# Nanobody replacements against a fabid SHSP domain

The site on this SHSP domain-containing protein from fabids poses a problem of mixed chemistry. It is built mostly from β-strands, where hydrophobic side chains lie among hydroxyl groups, charges and backbone atoms. A nanobody must cover the nonpolar patches without leaving buried polar groups short of partners. Every structure here is a model, and every gain, loss or lack of change is a computational estimate rather than a measurement.

Target sequence: MELGWWESAAGNVGPIVGAMDIGESDDAYLFRVSLLGVSRDEKDFSCDIDPDGTVFIKGVTTTGENTVCKHSQIFRMQTRNLCPPGHFSITFQLPGPVDHQQFKGNFGIDGMLEGIVKKRLS

Starting nanobody: QVQLVESGGGLVQAGGSLRLSCAASGSLFDIDLMGWYRQAPGKQREVVATSNRDGLNLYADSVKGRFTISRDNDKNTVDLQMNNLKPEDTADYYCRAFVEDDDDDIESYWGQGTQVTVSS

Co-folded model of the target and the binder:
Amino acid sequence: MELGWWESAAGNVGPIVGAMDIGESDDAYLFRVSLLGVSRDEKDFSCDIDPDGTVFIKGVTTTGENTVCKHSQIFRMQTRNLCPPGHFSITFQLPGPVDHQQFKGNFGIDGMLEGIVKKRLS
Amino acid sequence: QVQLVESGGGLVQAGGSLRLSCAASGSLFDIDLMGWYRQAPGKQREVVATSNRDGLNLYADSVKGRFTISRDNDKNTVDLQMNNLKPEDTADYYCRAFVEDDDDDIESYWGQGTQVTVSS
């Protein structure tokens, strides 16, 4: 019997970066986006919503490096199952127009971006 | 710049099917979101279906289960398969694409539209 530490470290829990769910109530839209490994520094992340309901997410991933320097050591990564490092953008369209002034967003330490935005009545 | 050309519209009987296609051409930068929108006479333009770069496909409730959006990134096309068409689906259908330029600005482009008429 042989256990592959590298393969079991890959895991099957949780979605990859950028996976999302969208929900709808009578007067609002909710979206949740998996952004694990994404910098939460305000200069590196933005989430904007246009009145037509288009959502623009931009950020920087800090995972997937070939080497990591930590505690004065150089680690050569044996697996790279996390999102590659670099800039990214995610754009998606909510089902209808919104009141972008009534948008509440939170990007928490758990790596989840959650947005709630009121619909614009036509 | 980017140009979008729709095709596949026409007249069809209720219960029938049509396939719309949209081809993007020109300076083909990083195309992110593509989608289909429609406008019936006297109504506001509404989203029908969208597909983003990462494969997230979203549908209006009125078309779920009947319409299927698909995307070919090699050809820069987005198609809308419309099955079990209803007279309420009668509208001008428009393709839209969001494109990120060199300055990280996202611009959207619209096609000219293709008419779909569903007769009873």

Numbering is sequential along each chain, with no antibody scheme applied. The starting nanobody meets the target's S89–Q93 stretch through all three CDRs and the framework, while CDR2 also reaches target M20 and I22, and CDR3 reaches target D52–K58. All replacements are in the nanobody. Each variant is compared with the working design, the best so far, and is carried forward only if it ranks better.

## Variant 1

D32→N + L33→K + T50→V is predicted to be deleterious. In CDR1, D32 hydrogen-bonds to target T91 and L33 packs against target T91 and F92; in CDR2, T50 touches target Q93. The variant cannot be placed with confidence. Putting a charge on a packing surface is a plausible cause, but the three effects cannot be separated.

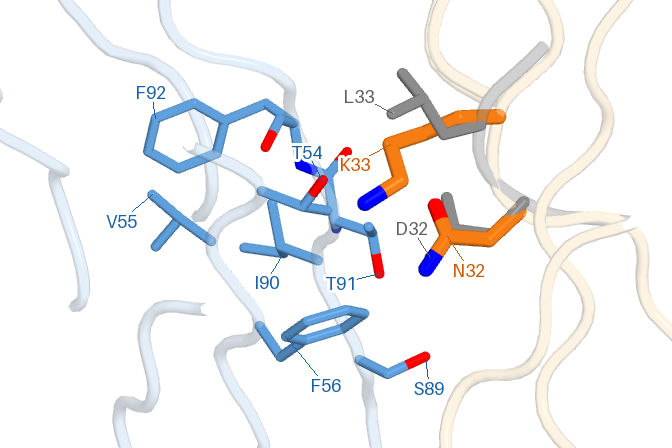
L33→K and D32→N laid onto the earlier pose near target T91 and F92, with old side chains gray, new ones orange and target residues blue. The close-ups each come from a single predicted structure, whose polar contacts are dashed; some don't hold up in repeat predictions, and the text doesn't count them.

## Variant 2

D104→R ranks better and becomes the working design. This CDR3 position keeps its backbone hydrogen bond to target K58, and the arginine adds packing against target H87. Its longer reach probably supplies contact that aspartate cannot.

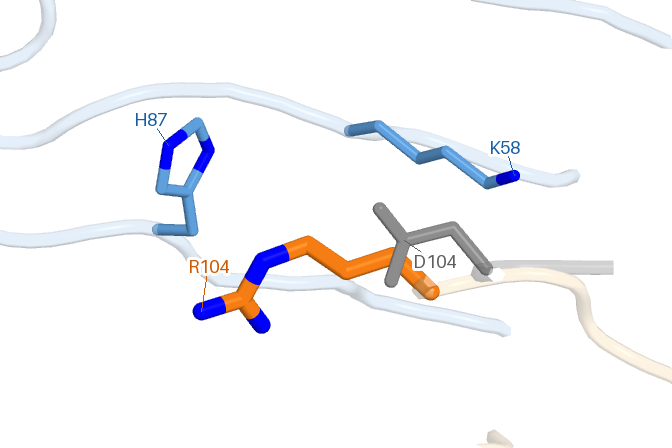
D104→R beside target K58 and H87.

## Variant 3

R53→E + I106→V ranks worse. R53 in CDR2 only grazes target S89, whereas I106 in CDR3 rests on target F56 and K58. No reliable pose emerges. The shorter valine may weaken that packing, or the charge reversal may be responsible.

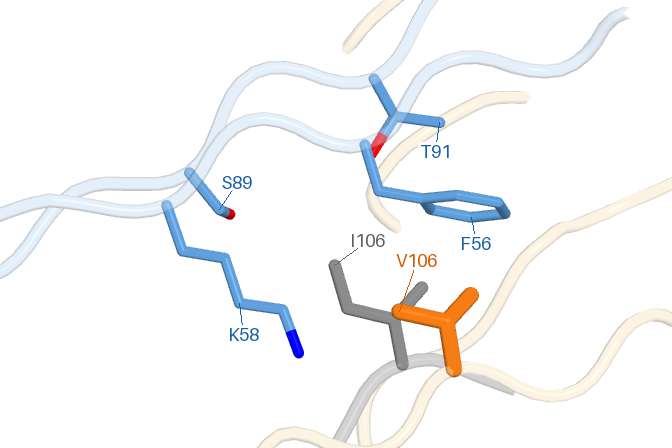
I106→V near target F56 and K58.

## Variant 4

L33→H + R96→F is predicted to be strongly deleterious. It puts a polar ring in place of the leucine on target T91 and F92, and removes the CDR3 salt bridge from R96 to target D52. The model finds no convincing pose, and either mismatch could account for that.

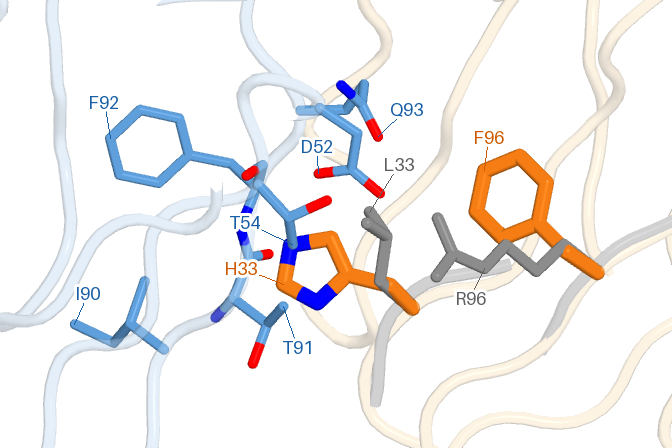
L33→H and R96→F laid onto the earlier pose near target D52, T91 and F92.

## Variant 5

With D32→T + R96→E, the design ranks far worse. D32 hydrogen-bonds to both the side chain and backbone of target T91, and R96 pairs with target D52. The variant's placement is uncertain, but glutamate would set one acid against another, making repulsion a reasonable suspect.

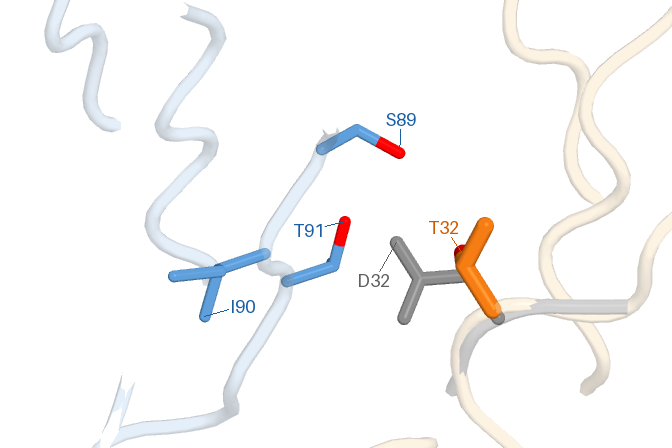
D32→T laid onto the earlier pose near target S89, I90 and T91.

## Variant 6

N52→R alone ranks far worse. In the working design, this CDR2 asparagine lies in light contact with target M20, I90, T91 and F92. Arginine leaves no dependable pose, suggesting that this largely nonpolar spot cannot accommodate a long, charged side chain.

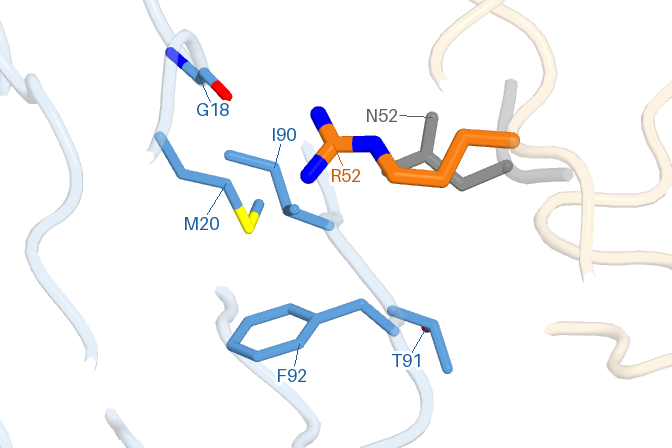
N52→R laid onto the earlier pose near target M20, I90, T91 and F92.

## Variant 7

The combination L33→F + R96→H + R104→H is predicted to be strongly deleterious. It disturbs the packing on target T91 and F92, the salt bridge to target D52 and the contact with target H87, and yields no trustworthy pose. Histidine is shorter than arginine and usually uncharged, so it may be a poor substitute at either CDR3 position.

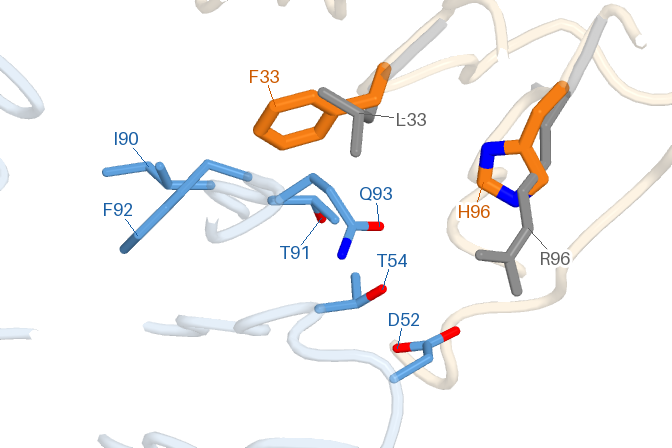
L33→F and R96→H laid onto the earlier pose near target D52, T91 and F92.

## Variant 8

D32→L + D54→Q ranks far better, and both replacements enter the working design. L32 gives up aspartate's hydrogen bonds to target T91 and instead packs against target S89 and T91. In CDR2, D54 only brushes target I90, but Q54 lies across target G18, M20 and I90. Nearby, nanobody L56 gains contact with target I22.

Burying a carboxylate means stripping away its water, a cost that hydrogen bonds may not repay. Exchanging two acids for neutral side chains that cover more surface plausibly explains the gain, though neither replacement can be credited alone.

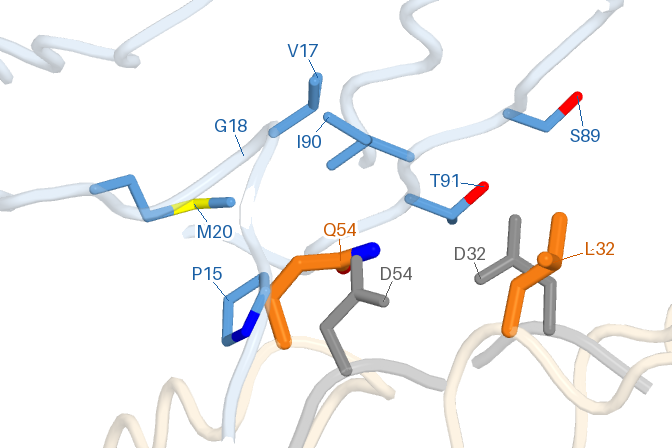
D32→L and D54→Q with target G18, M20, S89, I90 and T91.

## Variant 9

L33→Y + L58→M + R104→P ranks far worse. The nanobody adopts a different pose. Position 33 leaves target T91–Q93 to hydrogen-bond with the backbone of target F103 and G105, while position 58 in CDR2 leaves target I22 for target I49, H100, F103 and V117. P104 makes no consistent contact. The new interactions evidently do not make up for the old interface.

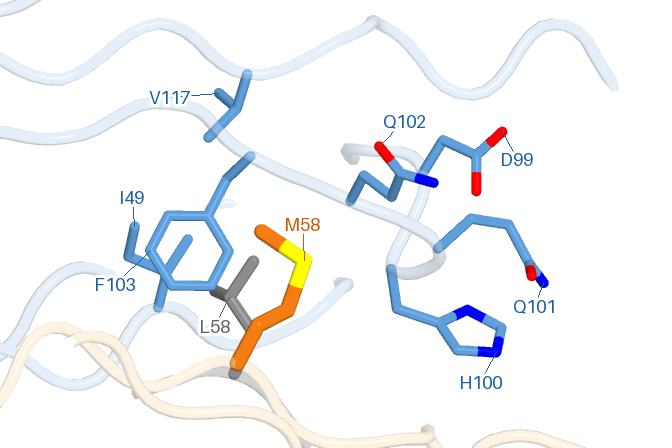
L58→M with the old binder laid onto the new pose, near target I49, H100, F103 and V117.

## Variant 10

T50→L + L58→E, both in CDR2, is predicted to be strongly deleterious. T50 sits against target Q93 and L58 against target I22, and the variant has no well-defined pose. Leucine may crowd the first contact, while glutamate brings charge to a hydrophobic partner near the acidic target E24.

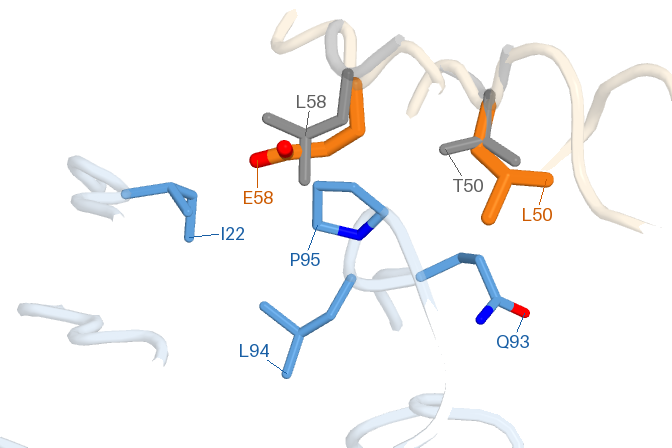
L58→E and T50→L laid onto the earlier pose near target I22 and Q93.

## Variant 11

L33→V + N52→H + R96→K ranks far worse. L33 now spans target T91–Q93, N52 hydrogen-bonds to the target T91 backbone and touches target F92, and R96 still pairs with target D52. No confident placement results. Keeping position 33 hydrophobic and position 96 positive is not enough in this combination, perhaps because reach and shape also matter.

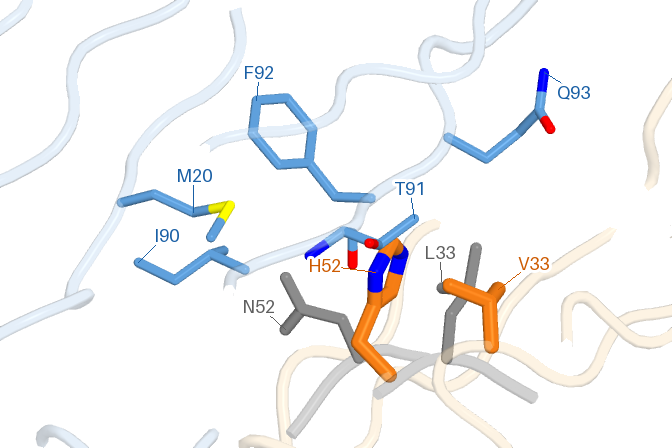
N52→H and L33→V near target M20, T91, F92 and Q93.

## Variant 12

On its own, L33→P is predicted to be strongly deleterious. The leucine's packing across target T91, F92 and Q93 gives way to an uncertain pose. Proline reaches less far, restricts the backbone and lacks an amide hydrogen, so it may disturb both the contact and the shape of CDR1.

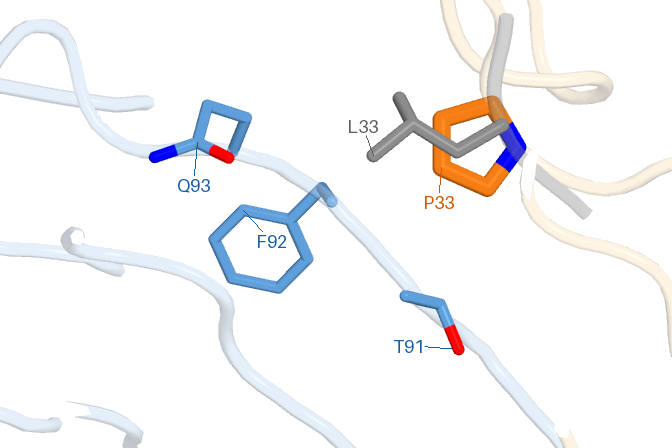
L33→P beside target T91, F92 and Q93.

## Variant 13

L33→I + L58→F ranks far worse. The pose shifts: I33 keeps target T91 and F92 but trades Q93 for T54, and F58 moves from target I22 to Q93, L94 and P95. Nanobody L32, V47 and Q54 lose their contacts with target S89, P95 and I90, respectively. Both replacements are hydrophobic, which points to shape as the problem.

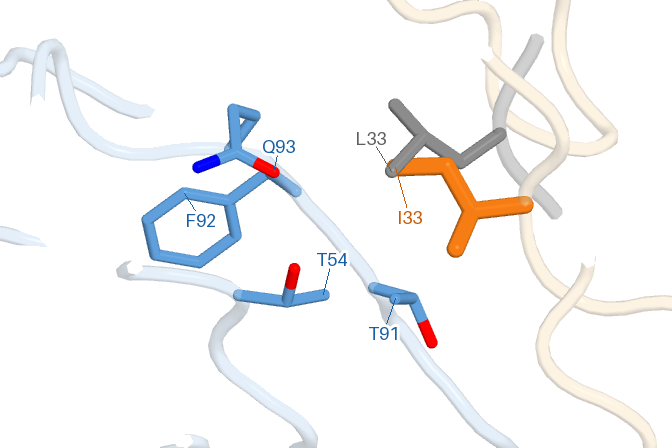
L33→I with target T54, T91, F92 and Q93.

## Variant 14

D30→N + R53→K + D102→P is predicted to be beneficial, and the working design takes all three. These positions, in CDR1, CDR2 and CDR3 respectively, make no consistent target contact before or after, so contacts do not explain the gain. Reduced negative charge or a stiffer CDR3 might contribute.

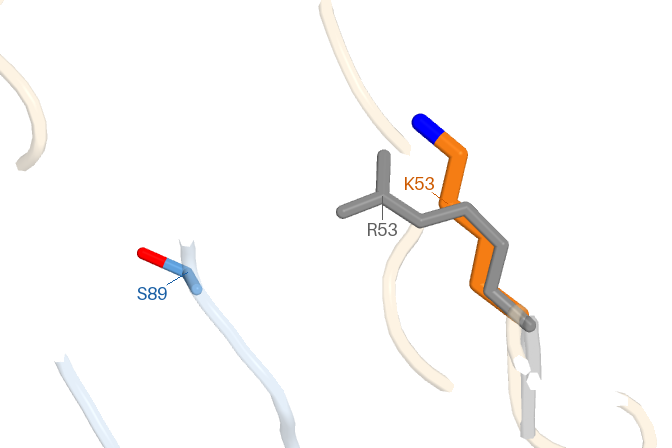
R53→K with target S89.

## Variant 15

For L33→W + L58→F, the prediction is strongly deleterious. Aromatic rings replace the leucines on target T91–Q93 and I22, and the model cannot settle on a pose. The added bulk may hold the surrounding surfaces apart.

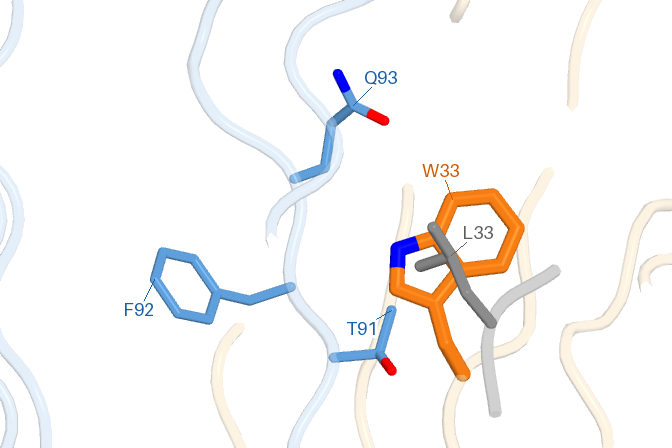
L33→W beside target T91, F92 and Q93.

## Variant 16

L33→H + R104→D ranks far worse. Besides its contacts with target K58 and H87, R104 by now hydrogen-bonds to target S89 and the F88 backbone. Aspartate can neither reach as far nor donate such bonds, and histidine alters the packing on target T91–Q93. There is no reliable pose. Variant 2 suggests that the reversion at 104 bears part of the cost.

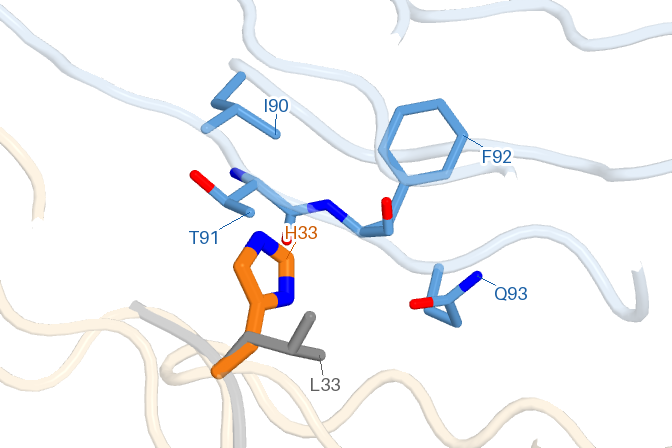
L33→H laid onto the earlier pose near target T91, F92 and Q93.

## Variant 17

L33→H + F98→H + I106→M is predicted to be strongly deleterious. H33 retains target T91 and F92 but loses Q93. In CDR3, H98 touches target T54, F56 and T91 just as phenylalanine does, while M106 keeps target F56 and loses K58. Much of the contact pattern survives, so the loss may partly reflect polar rings being less suited to these packing roles.

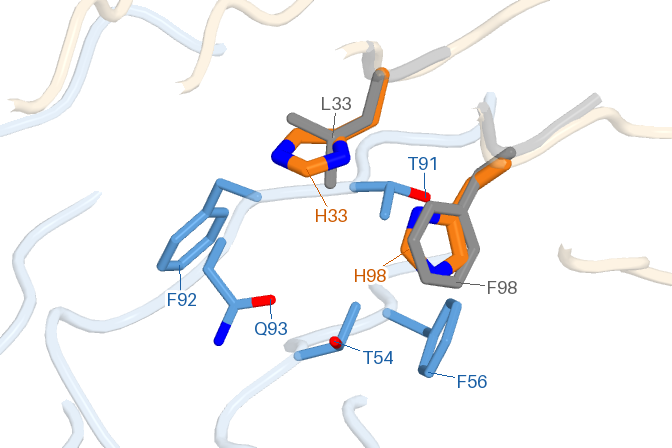
F98→H and L33→H with target T54, F56, T91, F92 and Q93.

## Variant 18

The single replacement L32→R ranks far worse. Arginine hydrogen-bonds to the side chain and backbone of target S89 and still packs against it, but loses target T91. Nanobody Q54, L56 and I106 also lose contact with target M20, I22 and K58, respectively. The added hydrogen bonds appear to come at the expense of fit across the interface.

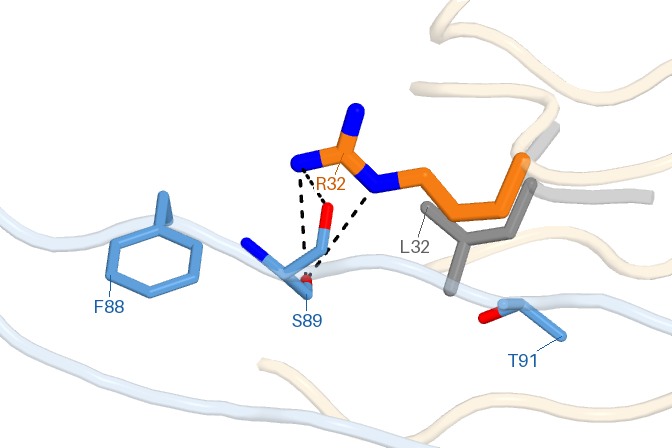
L32→R with target F88, S89 and T91.

## What this target wants from a binder

The best design is variant 14, which carries D30→N + D32→L + R53→K + D54→Q + D102→P + D104→R. It ranks far better than the start and has a confidently predicted interface.

Final nanobody: QVQLVESGGGLVQAGGSLRLSCAASGSLFNILLMGWYRQAPGKQREVVATSNKQGLNLYADSVKGRFTISRDNDKNTVDLQMNNLKPEDTADYYCRAFVEDPDRDIESYWGQGTQVTVSS

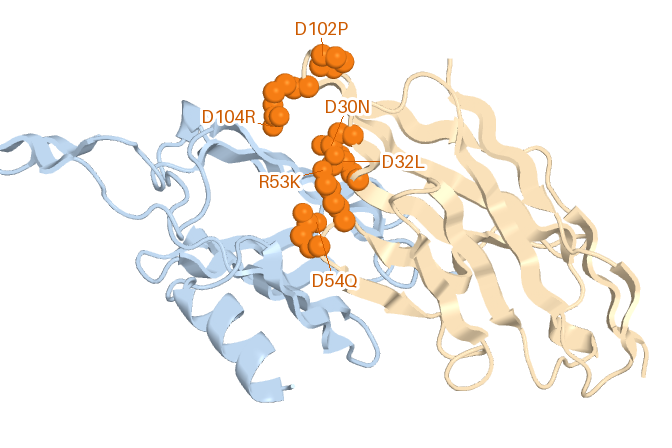
The final complex, with the target pale blue, the nanobody pale orange and side chains that differ from the start as orange spheres.

The predictions favor close, uncharged packing along target S89–Q93, with leucine at nanobody positions 32 and 33. Every variant that replaces L33 ranks worse, although only proline is tested alone. Small N52 supplies a hydrogen bond to the target T91 backbone, while T50 and framework Y37 and V47 meet target Q93. Over target M20 and I22, the favored set is neutral Q54 with leucines at 56 and 58.

In CDR3, the models favor hydrophobic F98 and I106 against target F56, arginine at 96 opposite target D52, and arginine at 104 reaching target H87–S89, with E100 also hydrogen-bonding to target S89. Support for F98, I106 and R96 comes only from combined replacements, whereas the benefit of R104 is shown on its own.

The predictions argue against arginine at 32 or 52 and proline at 33. More tentatively, they disfavor aromatic bulk at 33 or 58, charge on the hydrophobic contacts and loss of the salt bridge to target D52. Extra hydrogen bonds are not predicted to help when they displace the surrounding packing.